The target was the tail terminator from Eubacteriales.

Target sequence: MAVQELLEGTAQSVRGVFGEGTAVYLGREEQGVKRPCVFLEARVANRRPLPFGREELTLTVTANYLSRDNEELRETLERLTRALSVVELPDGTLLRGTQLAGENGQEQTEVSARYAVVLSQSEAPGEPMDSILQELVLGAG

Starting nanobody (VHH), numbered sequentially like the target: DVQLQASGGGSVQAGGSLRLSCVASQNVDDFIFSGWYRQVPGSQRERVALIRELGAIYAGSVEGRFTISRDNAKNSIYLQMNNLKPEDSAVYYCRAVGGGDYWGQGTQVTVSS

In silico complex, binder last:
């Protein structure tokens, strides 16, 4: 769930930063992709147990922009970095990217970022931990 | 620090329109993103619309009826709400995210049948 939610939030960010003229693909696809586009991949890089049945996941997102034209790359590194700098998950939670790293290739720009997510491993059925944490943090918002 | 002031709520009949405004204490182009959220008492706050550098994203329930925009000269973020329905009734909050996560105070929207 966390990986899929991060991919969805990142795709939202990329679409908003790059606009409708840039296709966004989740995971490695497929012949016939339209350019320009961004491929998004995510993985769990680390798991760390926390008190009270919680767990911190460290996730890595890698975004690869494939250009139609090399001239479009002069701003692309900064734009893709901005897209990964803050991601909003479907439930409104903000994840700020760390260790942002990127480079331009000949017709490609790659940026990666790390995100930390705290998950509950609760044995009781019920509300997702993100919902519970949001409610507590936002309070009488 | 960043201040956001939301306004423009009110009462309107179903099918009507309202425009919400959110005035920021800094240039709105400096935010990573801005948006409008709404909350009905007893429910979780939900995202209505976001605007980023080159595009806007909408909740499915409002797409085609609501438009988010911004005006850098007035340091403002807007939500134009058309064809309002009773289920759009909520407190609406603007949000801006940059170096921090900033929220305006809410403005009430009430849509009568």
């Amino acid at each position: 769930m966390a990986v899929q939610e991060l991919l969805e939030g990142t795709a939202q960010s990329v679409r908003g930063v790059f606009g409708e003229g840039t296709a966004v693909y989740l995971g490695r696809e497929e012949q016939g992709v339209k350019r320009p586009c961004v491929f998004l991949e995510a993985r769990v890089a680390n798991r760390r147990p926390l008190p009270f049945g919680r767990e911190e996941l460290t996730l890595t997102v890698t975004a690869n922009y494939l250009s139609r034209d090399n001239e479009e790359l002069r701003e692309t590194l900064e734009r893709l970095t901005r897209a990964l700098s803050v991601v909003e998950l479907p439930d409104g939670t903000l994840l700020r990217g760390t260790q942002l790293a990127g480079e331009n290739g000949q017709e490609q720009t790659e940026v990666s970022a790390r995100y930390a997510v705290v998950l509950s491993q609760s044995e009781a059925p019920g509300e997702p931990m993100d919902s519970i944490l949001q409610e507590l943090v936002l309070g009488a918002g | 620090d960043v201040q956001l002031q939301a306004s423009g709520g009110g009462s309107v009949q179903a099918g009507g329109s309202l425009r919400l405004s959110c005035v920021a204490s800094q240039n709105v182009d400096d935010f990573i993103f801005s948006g409008w959220y709404r909350q009905v008492p007893g429910s979780q706050r939900e995202r209505v619309a976001l605007i980023r550098e080159l595009g806007a994203i909408y909740a499915g329930s409002v797409e085609g009826r609501f438009t988010i925009s911004r005006d850098n000269a007035k340091n403002s973020i807007y939500l134009q709400m058309n064809n309002l329905k009773p289920e759009d009734s909520a407190v609406y909050y603007c949000r801006a995210v940059g170096g921090g996560d900033y929220w305006g105070q809410g403005t009430q929207v009430t849509v009568s049948s």

All structures and binding effects described here were computed, and would need to be confirmed by experiment.

## Design 1: E53L/L54F

According to the structural model, E53L/L54F in the binder's CDR2 greatly decreased binding to the target. In the starting nanobody, E53 formed salt bridges with target R79 and R82, while L54 lay against target V17 and F18 and made a backbone hydrogen bond to G16. The variant could not be placed reliably. Removing an acid beside the arginines and enlarging its neighbour were both plausible causes. The starting nanobody remained the working design.

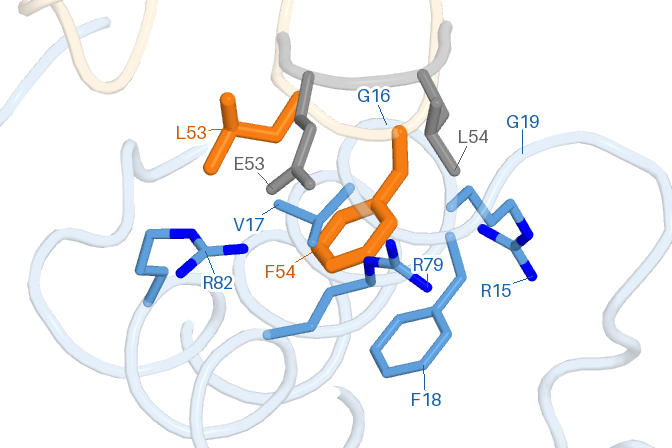
E53L/L54F laid onto the earlier pose near target V17, F18, R79 and R82, with old side chains gray, new ones orange and target residues blue. These views use one predicted model apiece and draw its polar contacts as dashes; a bond that most other predictions lack is treated as absent in the text.

## Design 2: F33N/G98A

With F33N/G98A, predicted binding weakened sharply. F33 in CDR1 had rested on target strand residues E88 and L94, and G98 in CDR3 had hydrogen-bonded through its backbone to target R96. No dependable pose emerged, and the pair was dropped. A small, polar asparagine would probably cover a leucine poorly, though alanine might also have restricted the CDR3 backbone.

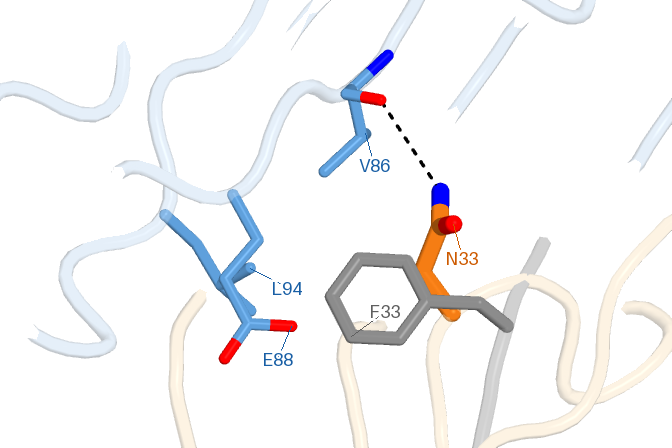
F33N beside target V86, E88 and L94.

## Design 3: R52N/L54I

R52N/L54I was a predicted loss for binding. R52 in CDR2 had stretched across target helix residues S13, G16 and V17, hydrogen-bonding to S13 and the backbone of V86. The variant adopted a different pose, in which N52 hydrogen-bonded to target S85 and I54 lay against target R82 and S85 instead of V17 and F18. Asparagine may have been too short to hold the loop across the helix. Neither substitution was kept.

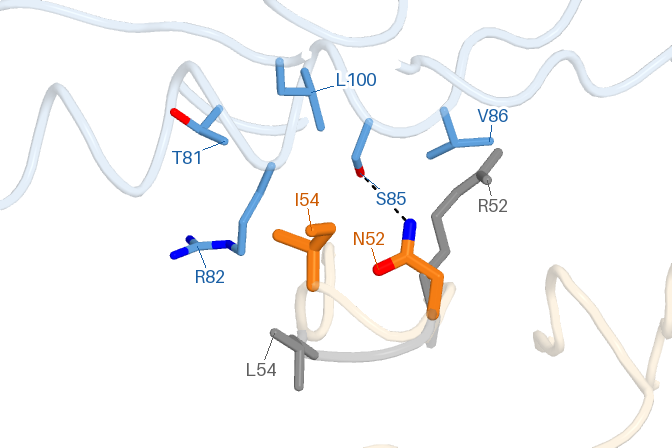
R52N/L54I near target R82, S85 and V86, with the old binder laid onto the new pose.

## Design 4: E53D/L54A

According to the structural model, E53D/L54A increased binding to the target. The shorter D53 gave up the salt bridge to target R79 but kept the one to R82, and it settled against V17 and R82. A54 retained the backbone hydrogen bond to target G16 and the contact with F18, while binder R52 gained a hydrogen bond to the backbone of target R82. Together, the smaller side chains may have let CDR2 sit more snugly without sacrificing its negative charge. This became the working design.

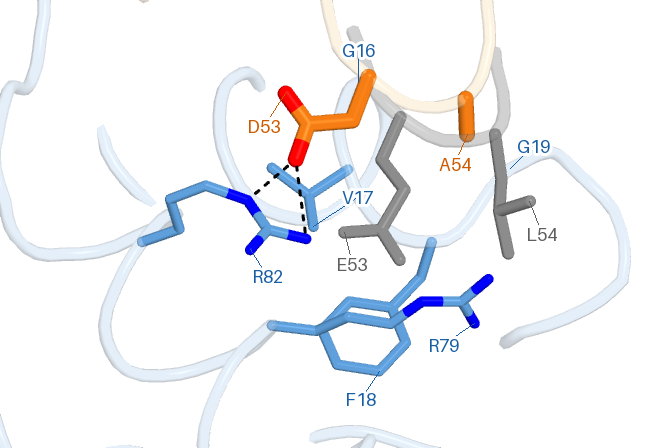
E53D/L54A beside target G16, V17, F18, R79 and R82.

## Design 5: D53W/G100K

With D53W/G100K, modelled binding fell steeply, and the pair was set aside. D53 had paired with target R82, whereas G100 in CDR3 had only grazed target R96. The new pose was too uncertain to interpret, but either substitution could have been unfavorable: tryptophan put uncharged bulk in place of a salt bridge, and lysine brought positive charge near an arginine.

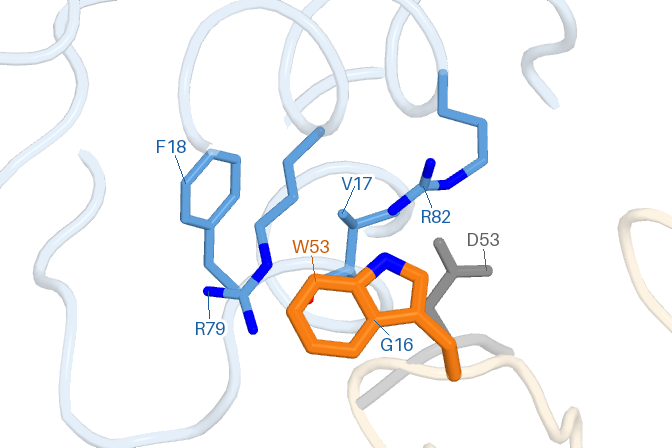
D53W laid onto the earlier pose near target V17, R79 and R82.

## Design 6: G55T/D101Y

G55T/D101Y was a large loss for predicted binding. G55 in CDR2 had lightly touched target G16, and D101 in CDR3 had leaned on target L94. The variant found no convincing placement, so its contacts offered no explanation. One possibility was that branched threonine could not adopt a loop shape open to glycine. The working design was unchanged.

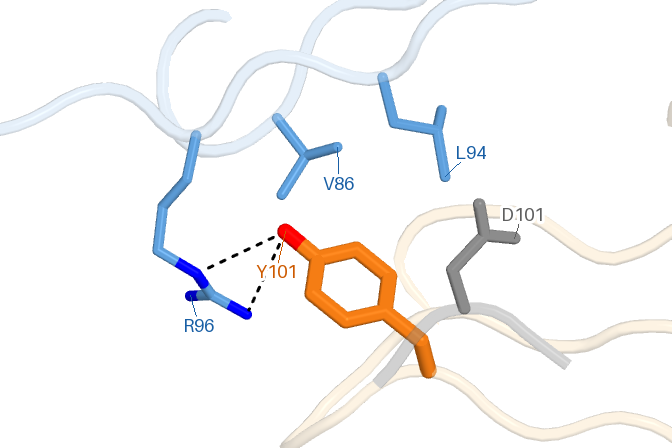
D101Y beside target V86, L94 and R96.

## Design 7: I57Q/R95I

In the structural model, I57Q/R95I decreased binding to the target. Q57 in CDR2 exchanged packing against target Q12 and R15 for hydrogen bonds to Q12. In CDR3, R95 had formed a salt bridge with target E88 and a hydrogen bond to the backbone of G92, whereas I95 merely brushed target L94. Binder F33, R47 and R52 also lost contacts. Gains elsewhere, including a salt bridge from binder D101 to target R96, apparently did not compensate. The pair was not carried forward.

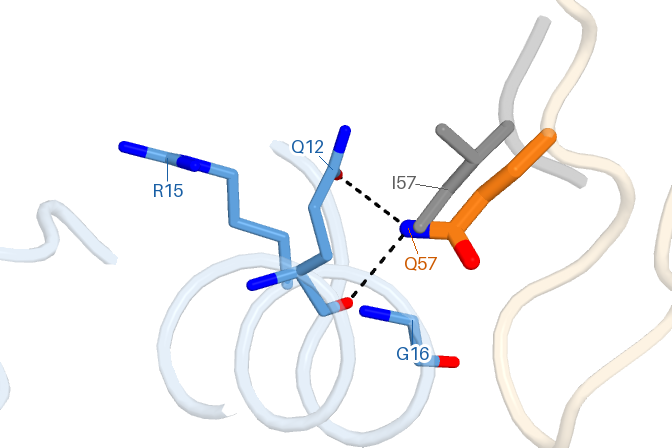
I57Q beside target Q12, R15 and G16.

## Design 8: I57T/G98D

With I57T/G98D, predicted binding held roughly steady. The smaller T57 scarcely reached target Q12, and D98 preserved the backbone hydrogen bond to target R96 without adding a salt bridge. Binder V97 gained contact with target V86, while binder R52 and D53 lost theirs with target V17. These changes may have offset one another, and the working design stayed as it was.

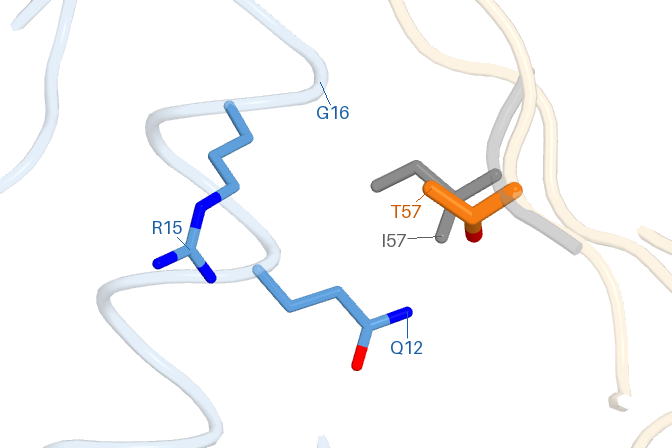
I57T beside target Q12, R15 and G16.

## Design 9: F33Y/R95L

F33Y/R95L was a heavy loss for computed binding and was discarded. F33 had covered target L94, and R95 had engaged target E88 and G92. No trustworthy pose was obtained. Leucine, like isoleucine in design 7, could not pair with the target's glutamate, which suggested that the charge at binder position 95 mattered. The added hydroxyl of Y33 could also have contributed.

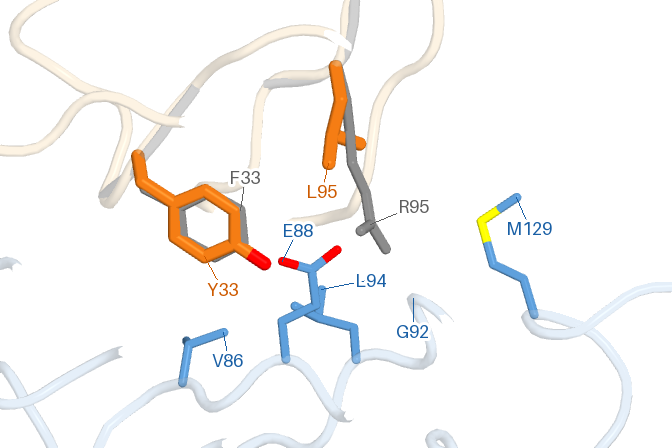
F33Y/R95L laid onto the earlier pose near target E88, G92 and L94.

## Design 10: R52L/D101F

According to the structural model, R52L/D101F strongly decreased binding. R52 had linked the target helix at S13 to the backbone of target R82 and V86, and D101 had contacted target L94. The variant's position was unresolved. Leucine lacked both the reach and the hydrogen-bonding groups of arginine, a possible cause that could not be separated from the effect of F101. Both substitutions were left behind.

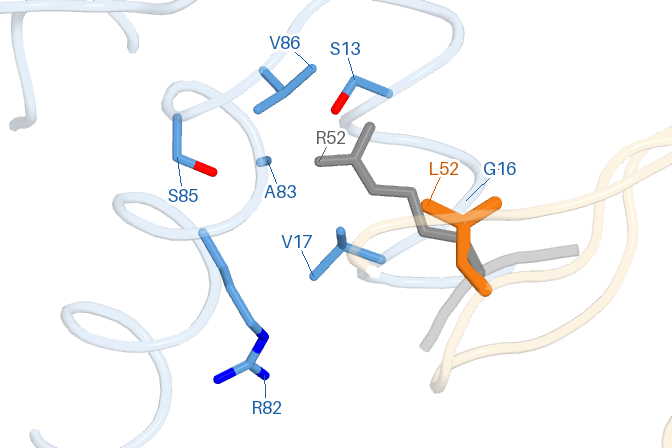
R52L laid onto the earlier pose near target S13, V17, R82 and V86.

## Design 11: R52W/G99N

With R52W/G99N, predicted binding improved greatly. W52 gave up the arginine's hydrogen bonds and spread over target Q12, S13, G16 and V17. Because glycine has no side chain, the helix surface around G16 may have suited a broad, flat ring. In CDR3, N99 only skimmed target R96, as G99 had.

Elsewhere, binder F31 gained a backbone hydrogen bond to target R82, binder I32 met the same arginine, and binder V97 reached target V86, although binder D53 lost contact with target V17. The contacts pointed toward tryptophan as the larger contributor, but it was not tested alone. This became the working design, with E53D/L54A retained.

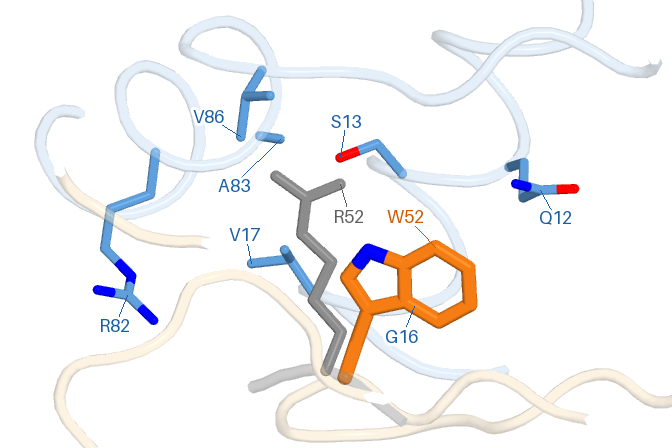
R52W beside target Q12, S13, G16 and V17.

## Design 12: N99D/D101F

N99D/D101F was a loss for modelled binding, even though both residues gained contacts. D99 made a backbone hydrogen bond to target R96, and F101 extended beyond target L94 to V86, R96 and L138. However, binder R95 lost its salt bridge to target E88, binder Y37 no longer packed against that glutamate, and binder R47 lost its hydrogen bond to target Q12. The added packing seemed to be worth less than the interactions lost around E88, and the pair was not kept.

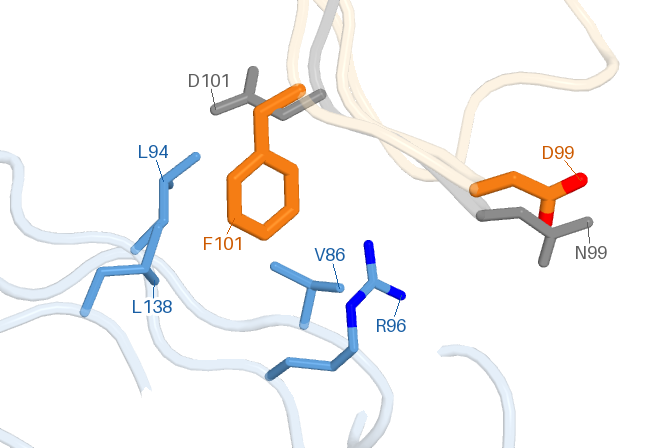
N99D/D101F beside target V86, L94, R96 and L138.

## Design 13: G55H/D101R

The structural model indicated that G55H/D101R markedly decreased binding. In the working design, G55 made a backbone hydrogen bond with target G16, and D101 rested on target L94. The variant sat differently, leaving H55 without a stable partner, while R101 hydrogen-bonded to target T93 and the backbone of D91. As in design 6, replacing the glycine may have disturbed CDR2, but position 101 changed both times as well. The working design stood.

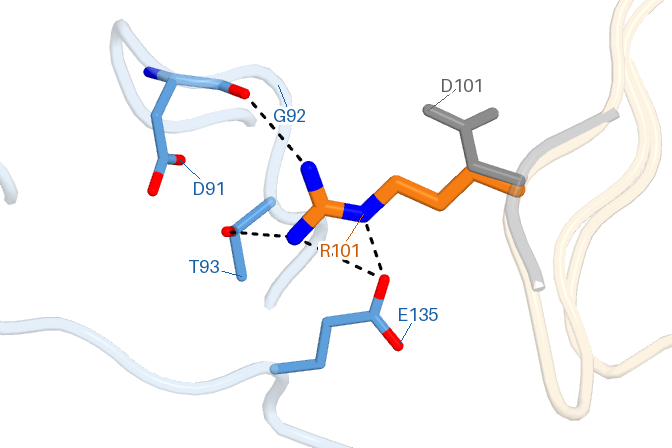
D101R near target D91, G92 and T93, with the old binder laid onto the new pose.

## Design 14: W52R/A54L

With W52R/A54L, which restored two starting residues, computed binding weakened substantially. R52 recovered its hydrogen bonds and L54 its contact with target V17, but binder F31 and I32 lost their hold on target R82. Since D53 and N99 were still present, they were evidently not enough to sustain the earlier gains. This supported a role for W52, A54 or both, and both stayed in the working design.

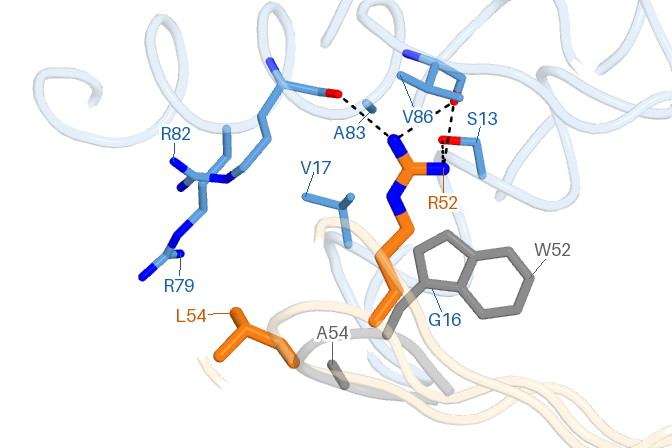
W52R/A54L beside target S13, G16, V17, R82 and V86.

## Design 15: V97T/G98E

V97T/G98E was a major predicted loss for binding. In CDR3, V97 had nestled against target V86 and L94, and the G98 backbone had hydrogen-bonded to target R96. The pose changed, with T97 hardly touching L94 and E98 making no consistent contact. Because an acid at position 98 had been tolerated in design 8, the polar threonine on a hydrophobic patch was a reasonable suspect, although the longer glutamate could not be excluded. The pair was dropped.

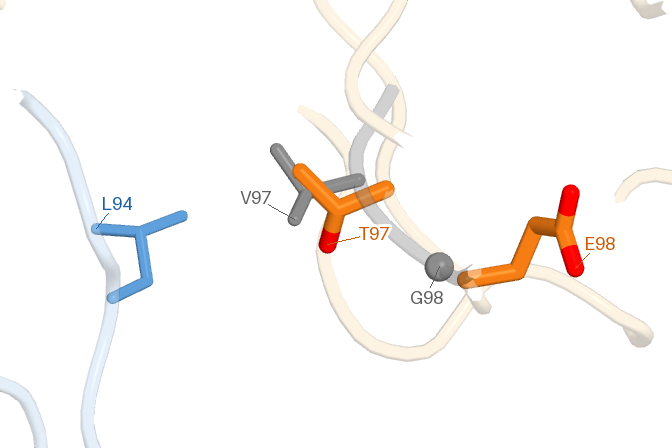
V97T/G98E near target L94, with the old binder laid onto the new pose.

## The final design and the target's preferences

Design 11 was the best overall. It carried R52W/E53D/L54A/G99N, had a confidently modelled interface, and was predicted to bind far better than the starting nanobody.

Final sequence: DVQLQASGGGSVQAGGSLRLSCVASQNVDDFIFSGWYRQVPGSQRERVALIWDAGAIYAGSVEGRFTISRDNAKNSIYLQMNNLKPEDSAVYYCRAVGNGDYWGQGTQVTVSS

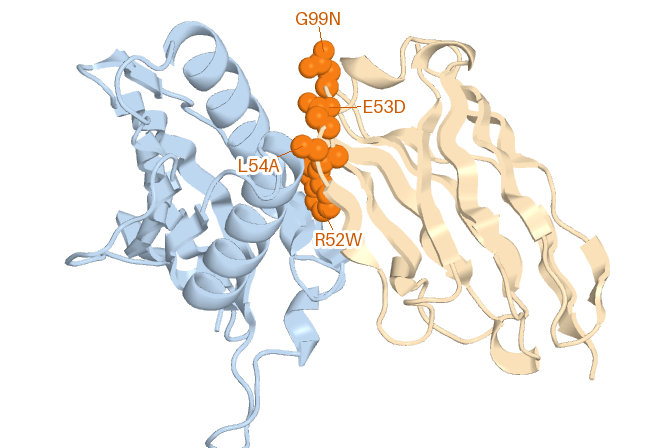
The final complex, with the target pale blue, the binder pale orange and side chains that differ from the start as orange spheres.

Against the target's helices, the predictions favored a broad aromatic residue at binder position 52, a short acid at 53 to pair with target R82, and small residues at 54 and 55 whose backbones could meet target G16. Binder F31 and I32 added to the grip on R82.

Along the target's strands, they favored arginines at binder positions 47 and 95, together with Y37, around target E88. Hydrophobic binder residues I32, F33 and V97 covered the patch formed by target V86 and L94, and the CDR3 backbone at 98 and 100 engaged target R96. Binder positions 57 and 98 tolerated some change, and N99 made little contact.

Because substitutions came in pairs, the warnings remained inferences. The predictions disfavored designs that removed the charge at binder position 53 or 95, shrank 52, made 33 or 97 more polar, or put larger residues at 55 or 101. They also argued against gaining new contacts at the expense of the network around target E88.